Q: The target is S-adenosylmethionine tRNA ribosyltransferase from the Bacteroidota/Chlorobiota group, possibly one domain of it: MDISSTILSTAAKRGPDKSTCPSEIARMLFPNDWRKHMKAVLDTAIELHRQGKVVITQKGIPVDVDHIKGPVRIKIRE

The starting nanobody, numbered sequentially, is: QVQLVESGGGLVQAGGSLRLSCAASGYSLSNKDVGWFRQAPGKEREGVAAMLWPGDLTLYADSVKGRFTISRDKGKNTVYLQMDSLKPEDTATYYCAAWKPGGLSSRRAQWGQGTQVTVSS

Computed backbone of the complex, before any changes:
């Protein structure tokens, strides 16, 4: 399962009231070296956000994806 | 021309209430994500509340949960922010924004000019 599909399936299982995060996705897909894959997971989430499939939040609010600083959550759109 | 215009700001005592309005012209809000943001002098702009389309899912910054309420009137093409139990820390210029569903990019969003809220102790 690729990064995009894993993000979407995990966020969909959590529903619109809950969220996942990039580190959870990275650990699911790359359990032995997940830190090395964090950028790829975040970049994939940003692309899904631009496609309108997820929302990326920080402190409960949609983050400006052009200026992400610090840890984020990923929620399904629907 | 697309325009978002905020109103309802002003000076209020701590513990008081204000209701901000954001009226859109030349641009329909009915199928957009909408939100309120604020910026105090010397600080970065921060999100306050958002309402996501479809389904009008509301999201609030932790600092305002239980005190602020976002709403919209689709017939008036207007978004509101009800601000209760105001604190001096809420002092800022408040901006409304609207963007295509799917996520905020400040470069692609429509922004209002801002309205000042000042909360005195």
């Amino acid at each position: 399962m690729d990064i995009s599909s894993t993000i979407l399936s995990t966020a969909a299982k959590r529903g619109p009231d809950k969220s996942t995060c990039p580190s959870e996705i990275a650990r699911m897909l790359f359990p032995n070296d997940w830190r090395k894959h964090m950028k790829a997971v975040l970049d994939t989430a940003i692309e899904l956000h631009r496609q309108g499939k997820v929302v990326i939040t920080q402190k409960g609010i949609p983050v400006d994806v052009d200026h992400i600083k610090g840890p984020v959550r990923i929620k399904i759109r629907e | 021309q697309v325009q978002l215009v905020e109103s309802g700001g002003g000076l209020v005592q701590a513990g008081g209430s204000l209701r901000l309005s954001c009226a859109a012209s030349g641009y329909s809000l009915s199928n957009k994500d909408v939100g309120w943001f604020r910026q105090a002098p010397g600080k970065e702009r921060e999100g306050v509340a958002a309402m996501l389309w479809p389904g009008d899912l509301t999201l609030y910054a932790d600092s305002v949960k239980g005190r602020f309420t976002i709403s919209r009137d689709k017939g008036k093409n207007t978004v509101y922010l009800q601000m209760d139990s105001l604190k001096p820390e809420d002092t800022a210029t408040y901006y409304c924004a609207a963007w295509k569903p799917g996520g905020l990019s400040s470069r692609r969003a429509q922004w209002g000019q801002g309205t000042q809220v000042t909360v005195s102790s």

A: Every structure and binding outcome here comes from prediction, not measurement.

Q: Binder Pro101, in CDR3, only grazes target Arg77. Is the P101K mutant going to bind worse?

A: No, it is predicted to bind better, and becomes the template. Lys101 rests against target Gly52 and Arg77, despite sharing the arginine's charge. Binder Phe37 gains contact with target Ile61, and binder Trp99 and Leu104 with target Pro62, so the benefit may be indirect.

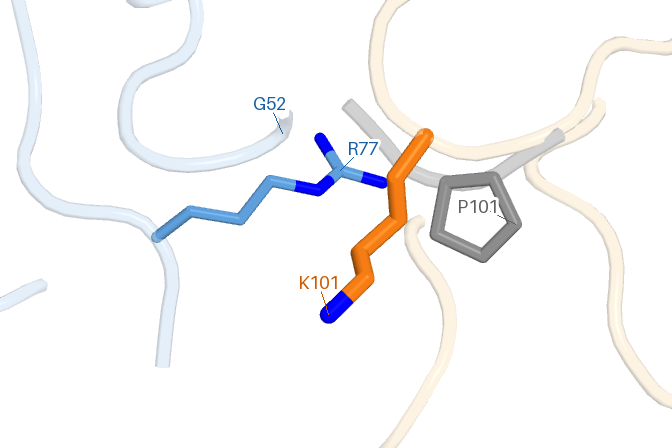
P101K with target Gly52 and Arg77; the old side chain is gray, the new orange and the target residues blue. These views use one predicted model apiece and draw its polar contacts as dashes; the text goes by what most predictions agree on, which may be fewer bonds.

Q: Binder Ala109, in CDR3, has no lasting target contact. Predict the effect of A109Y on complex formation.

A: It is predicted to be strongly favored, and the swap is kept. Tyr109 merely brushes target Val63, which hardly explains so much. Shifts elsewhere may contribute: binder Leu52 and Leu59 now reach target Arg77 and Lys75, respectively, although the new Phe37 and Trp99 contacts disappear.

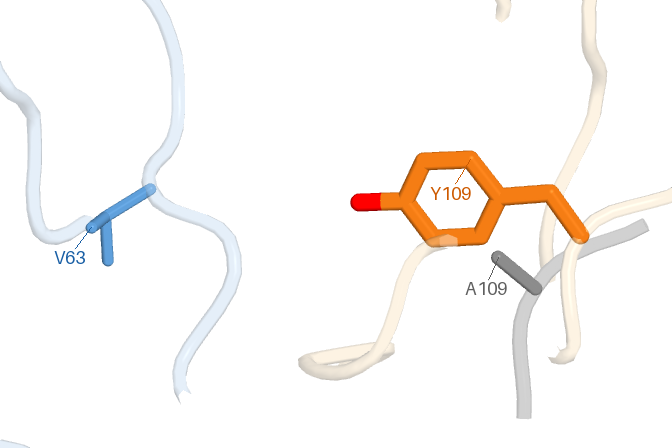
A109Y with target Val63.

Q: Binder Ser106, in CDR3, touches and hydrogen-bonds to target Asp64. If S106R were built, would it beat the template?

A: Most likely, yes; predicted binding improves, making this the template. Arg106 holds Asp64 through packing and a backbone hydrogen bond, while its side chain bonds to the backbone of target Pro62. That longer polar reach probably helps. Binder Leu104 also picks up target Ile46.

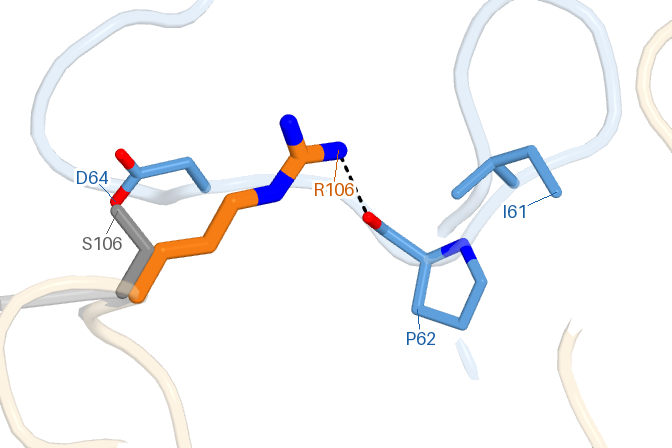
S106R with target Ile61, Pro62 and Asp64.

Q: Binder Leu59, in CDR2, lies against target Pro62 and Lys75. Tell me whether L59H gains or loses affinity.

A: It loses much of its predicted affinity, so Leu59 stays. Histidine keeps Lys75 but gives up Pro62. A flat, polar ring probably suits proline's nonpolar surface less well.

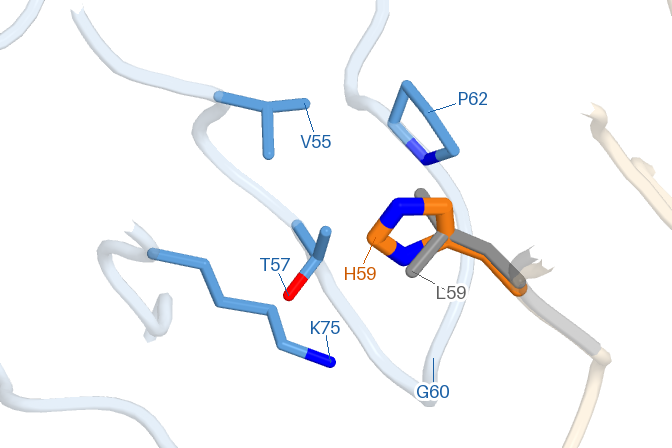
L59H with target Val55, Thr57, Gly60, Pro62 and Lys75.

Q: Binder Ser105, in CDR3, hydrogen-bonds to target Asp66. Does S105N make a better or a worse binder?

A: Neither; it is predicted to stay comparable, and the template stands. Asn105 only skims target Asp64, Val65 and Asp66. The serine's bond seems dispensable, as do the salt bridge from binder framework Glu44 to target Lys69 and binder Leu104's contact with target Ile46, which also go.

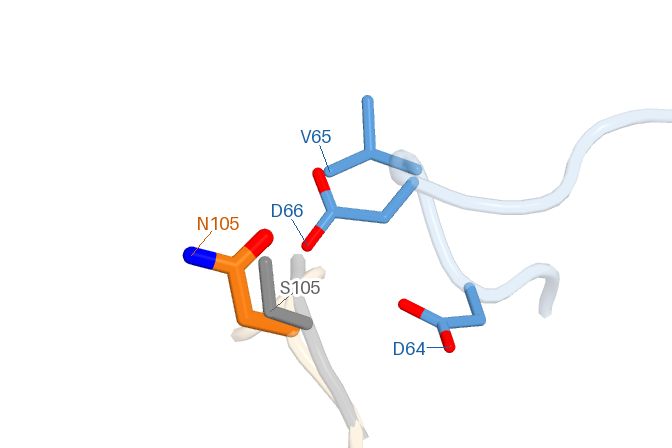
S105N with target Asp64, Val65 and Asp66.

Q: Statement: L59I, replacing the binder leucine against target Pro62 and Lys75, would impair recognition. True?

A: True, predicted recognition is badly impaired, and the swap is dropped. Ile59 contacts target Gly60, Ile61 and Pro62 but leaves Lys75, and salt bridges to target Asp66 and Lys69 vanish. Isoleucine is similarly hydrophobic but branches nearer the backbone, so shape appears to matter.

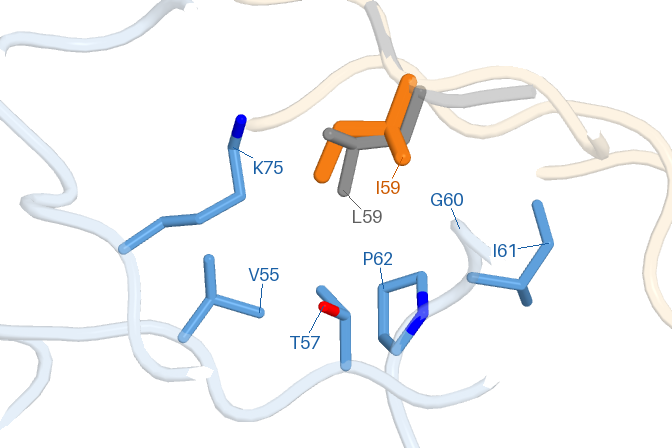
L59I with target Val55, Thr57, Gly60, Ile61, Pro62 and Lys75.

Q: Binder Asp33, in CDR1, forms a salt bridge with target Arg77. Is D33N going to bind worse?

A: Yes, it is predicted to, so Asp33 remains. Asn33 finds no stable partner, and binder Trp53 and Lys101 also lose Arg77, though binder Pro54's backbone bonds to it. Asparagine is similar in size but neutral, which points to the missing charge.

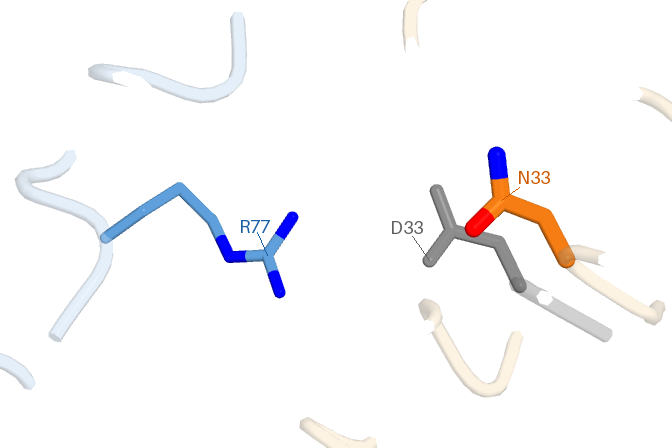
D33N with target Arg77.

Q: Binder Lys101 leans on target Gly52 and Arg77. Predict how K101L affects complex formation.

A: It is predicted to be strongly disfavored; Lys101 stays. Leucine touches the same residues and removes the like charge, so local contacts don't explain the drop. The bridge to target Lys69 goes, but S105N tolerates that loss.

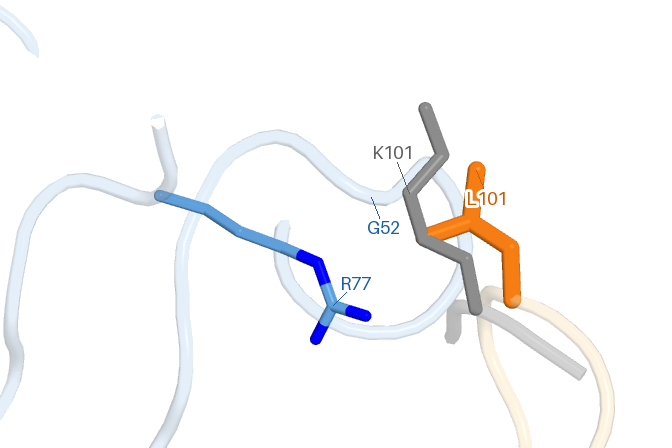
K101L with target Gly52 and Arg77.

Q: Binder Gly102, in CDR3, lightly brushes target His49, Arg50 and Gly52. If built, would G102M beat the template?

A: Probably not; it is expected to fall far short and is discarded. Met102 meets target Gln51, binder Gly103's backbone bond moves from target His49 to Arg50, and binder Leu104 loses target Ile46 and His49. The added bulk likely displaces the loop.

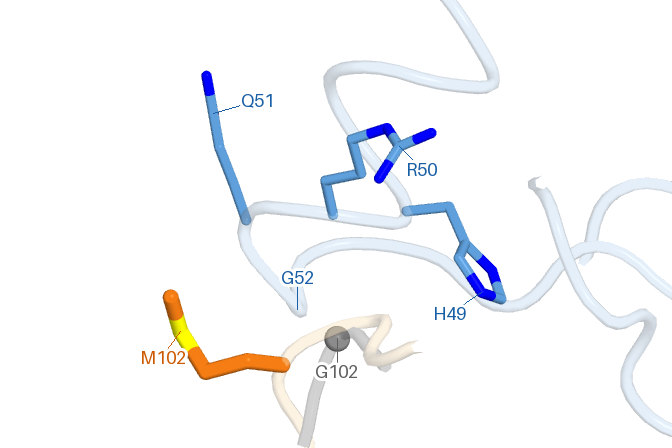
G102M with target His49, Arg50, Gln51 and Gly52.

Q: Binder Arg106 bonds to target Pro62 and Asp64. Tell me whether R106F gains or loses affinity.

A: It loses predicted affinity, so Arg106 stays. Phe106 retains the Asp64 contacts and adds packing against target Val63, but its ring cannot hydrogen-bond to Pro62. The packing apparently fails to compensate.

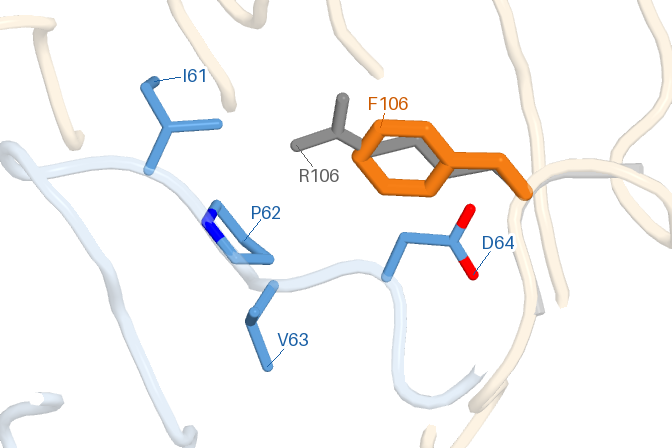
R106F with target Ile61, Pro62, Val63 and Asp64.

Q: The backbone of binder Gly103, in CDR3, hydrogen-bonds to target His49. Does G103I make the binder better or worse?

A: Neither; modelled binding is comparable, and the template is unchanged. Ile103 loses the bond and scarcely meets His49, suggesting that the bond matters little and the side chain has room.

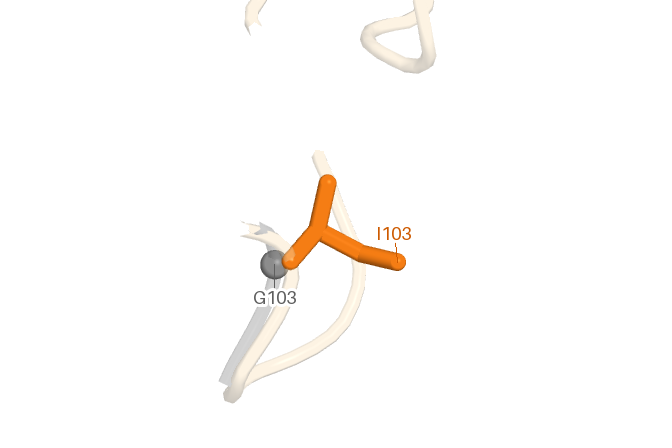
G103I, with no target residue near enough to draw.

Q: Binder Leu104, in CDR3, nestles among target Ile46, His49, Arg50 and Val65, bonding backbone to backbone with Val65. Statement: L104I would impair recognition. True?

A: Not true; predicted recognition holds steady, and Leu104 remains. Ile104 preserves those contacts and adds target Val63, while the bridge to target Lys69 lapses. This patch seems to accept either branched hydrophobic shape.

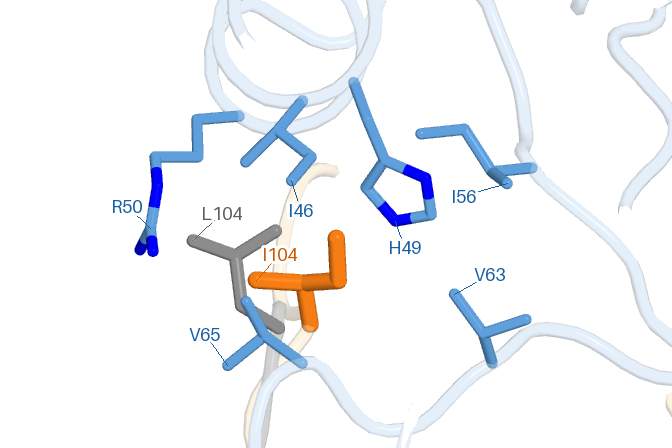
L104I with target Ile46, His49, Arg50, Ile56, Val63 and Val65.

Q: Binder Leu52, in CDR2, presses against target Val55 and Arg77. Is L52A going to bind worse?

A: Yes, far worse by prediction, so Leu52 is retained. Ala52 loses Val55 and hardly reaches Arg77. A methyl group is probably too small to cover the valine and the arginine's hydrocarbon stem.

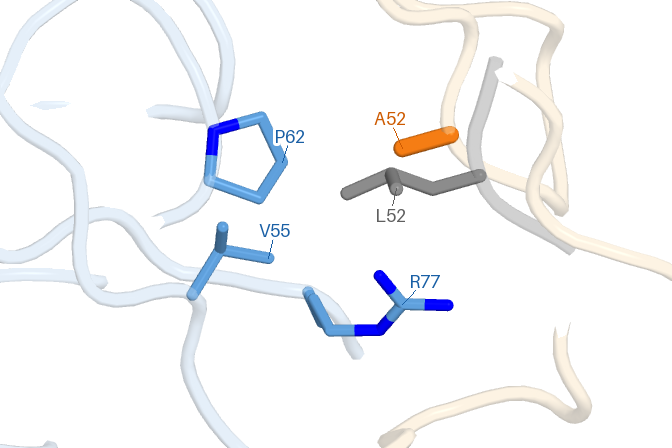
L52A with target Val55, Pro62 and Arg77.

Q: R106K replaces the binder arginine linking target Pro62 and Asp64. Predict its effect on complex formation.

A: It is predicted to be heavily disfavored, and the template stands. Lys106 still touches Asp64 but hydrogen-bonds to neither residue. Positive charge alone seems insufficient without arginine's reach and bonding geometry.

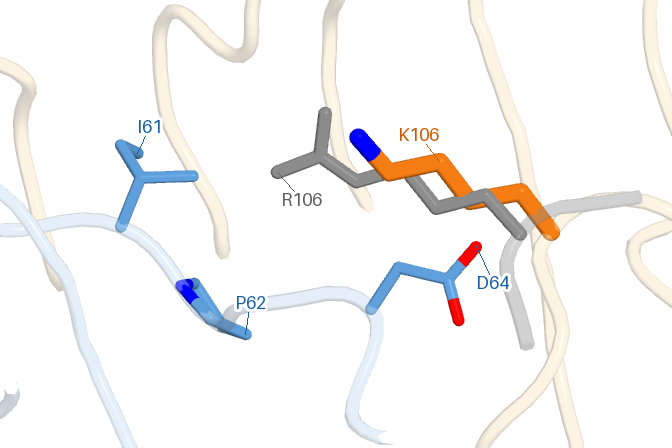
R106K with target Ile61, Pro62 and Asp64.

Q: Suppose R106Y replaced that same arginine at target Pro62 and Asp64. Would it beat the template?

A: Probably not; they are predicted to be even, so Arg106 stays. Tyr106 hydrogen-bonds to Pro62's backbone, keeps the Asp64 contacts and touches target Val63. Only a hydroxyl separates tyrosine from phenylalanine, suggesting that the Pro62 bond matters more than charge.

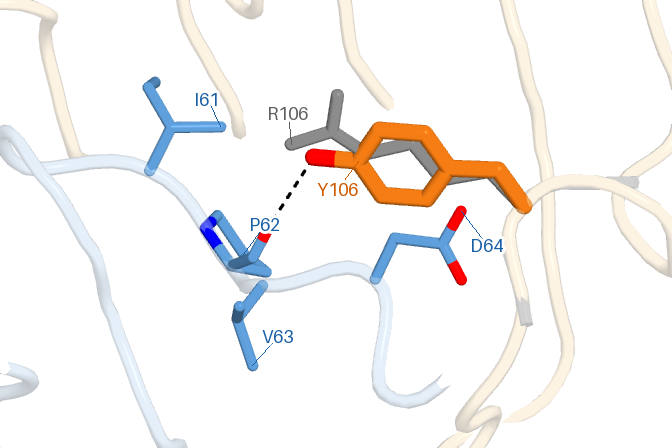
R106Y with target Ile61, Pro62, Val63 and Asp64.

Q: Starting again from binder Arg106 and its bonds to target Pro62 and Asp64, does R106P gain or lose affinity?

A: Computed affinity falls sharply, and the swap is dropped. Pro106 only rests against Asp64, and binder Ser105 loses its bond to target Asp66. Proline lacks a backbone NH and constrains the loop, which likely disrupts this bonding.

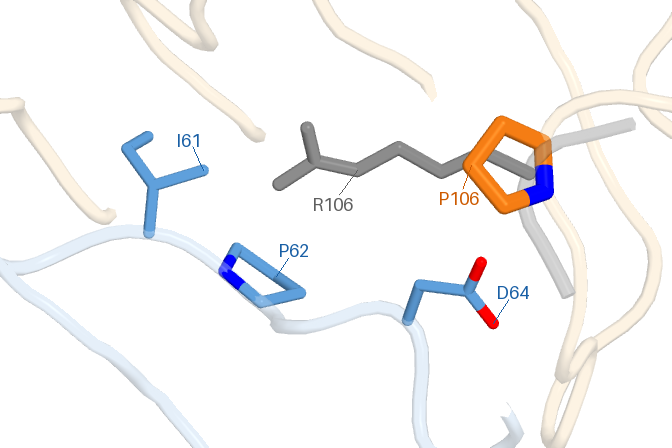
R106P with target Ile61, Pro62 and Asp64.

Q: Which design is best overall?

A: P101K+S106R+A109Y, which has a confidently modelled interface and is predicted to bind far better than the start: QVQLVESGGGLVQAGGSLRLSCAASGYSLSNKDVGWFRQAPGKEREGVAAMLWPGDLTLYADSVKGRFTISRDKGKNTVYLQMDSLKPEDTATYYCAAWKKGGLSRRRYQWGQGTQVTVSS

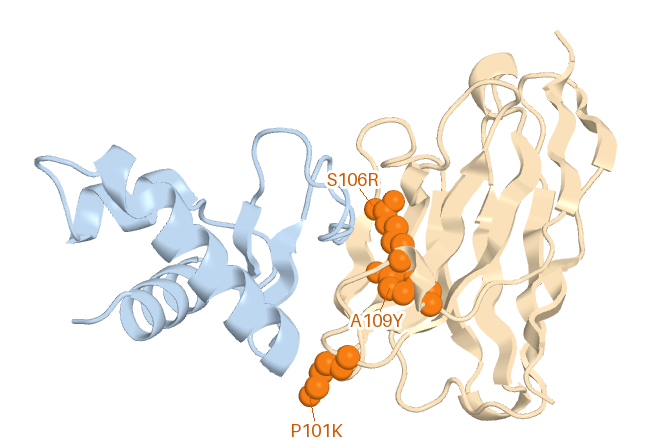
The final complex, with the target pale blue, the binder pale orange and the P101K+S106R+A109Y side chains as orange spheres.

Q: What does this target want from a binder?

A: The predictions favor leucine at binder positions 52 and 59, covering target Val55, Arg77, Pro62 and Lys75, and acidic binder Asp33 opposite target Arg77. In CDR3, they favor leucine or isoleucine at 104 beside target Val65, and arginine or tyrosine at 106 to hydrogen-bond with target Pro62's backbone. Binder Lys101 and Tyr109 are preferred for less clear reasons, while 103 and 105 tolerate the swaps tried.

They disfavor neutralizing binder Asp33, shrinking Leu52, reshaping Leu59, placing leucine at 101, adding bulk at Gly102, or using phenylalanine, lysine or proline at 106.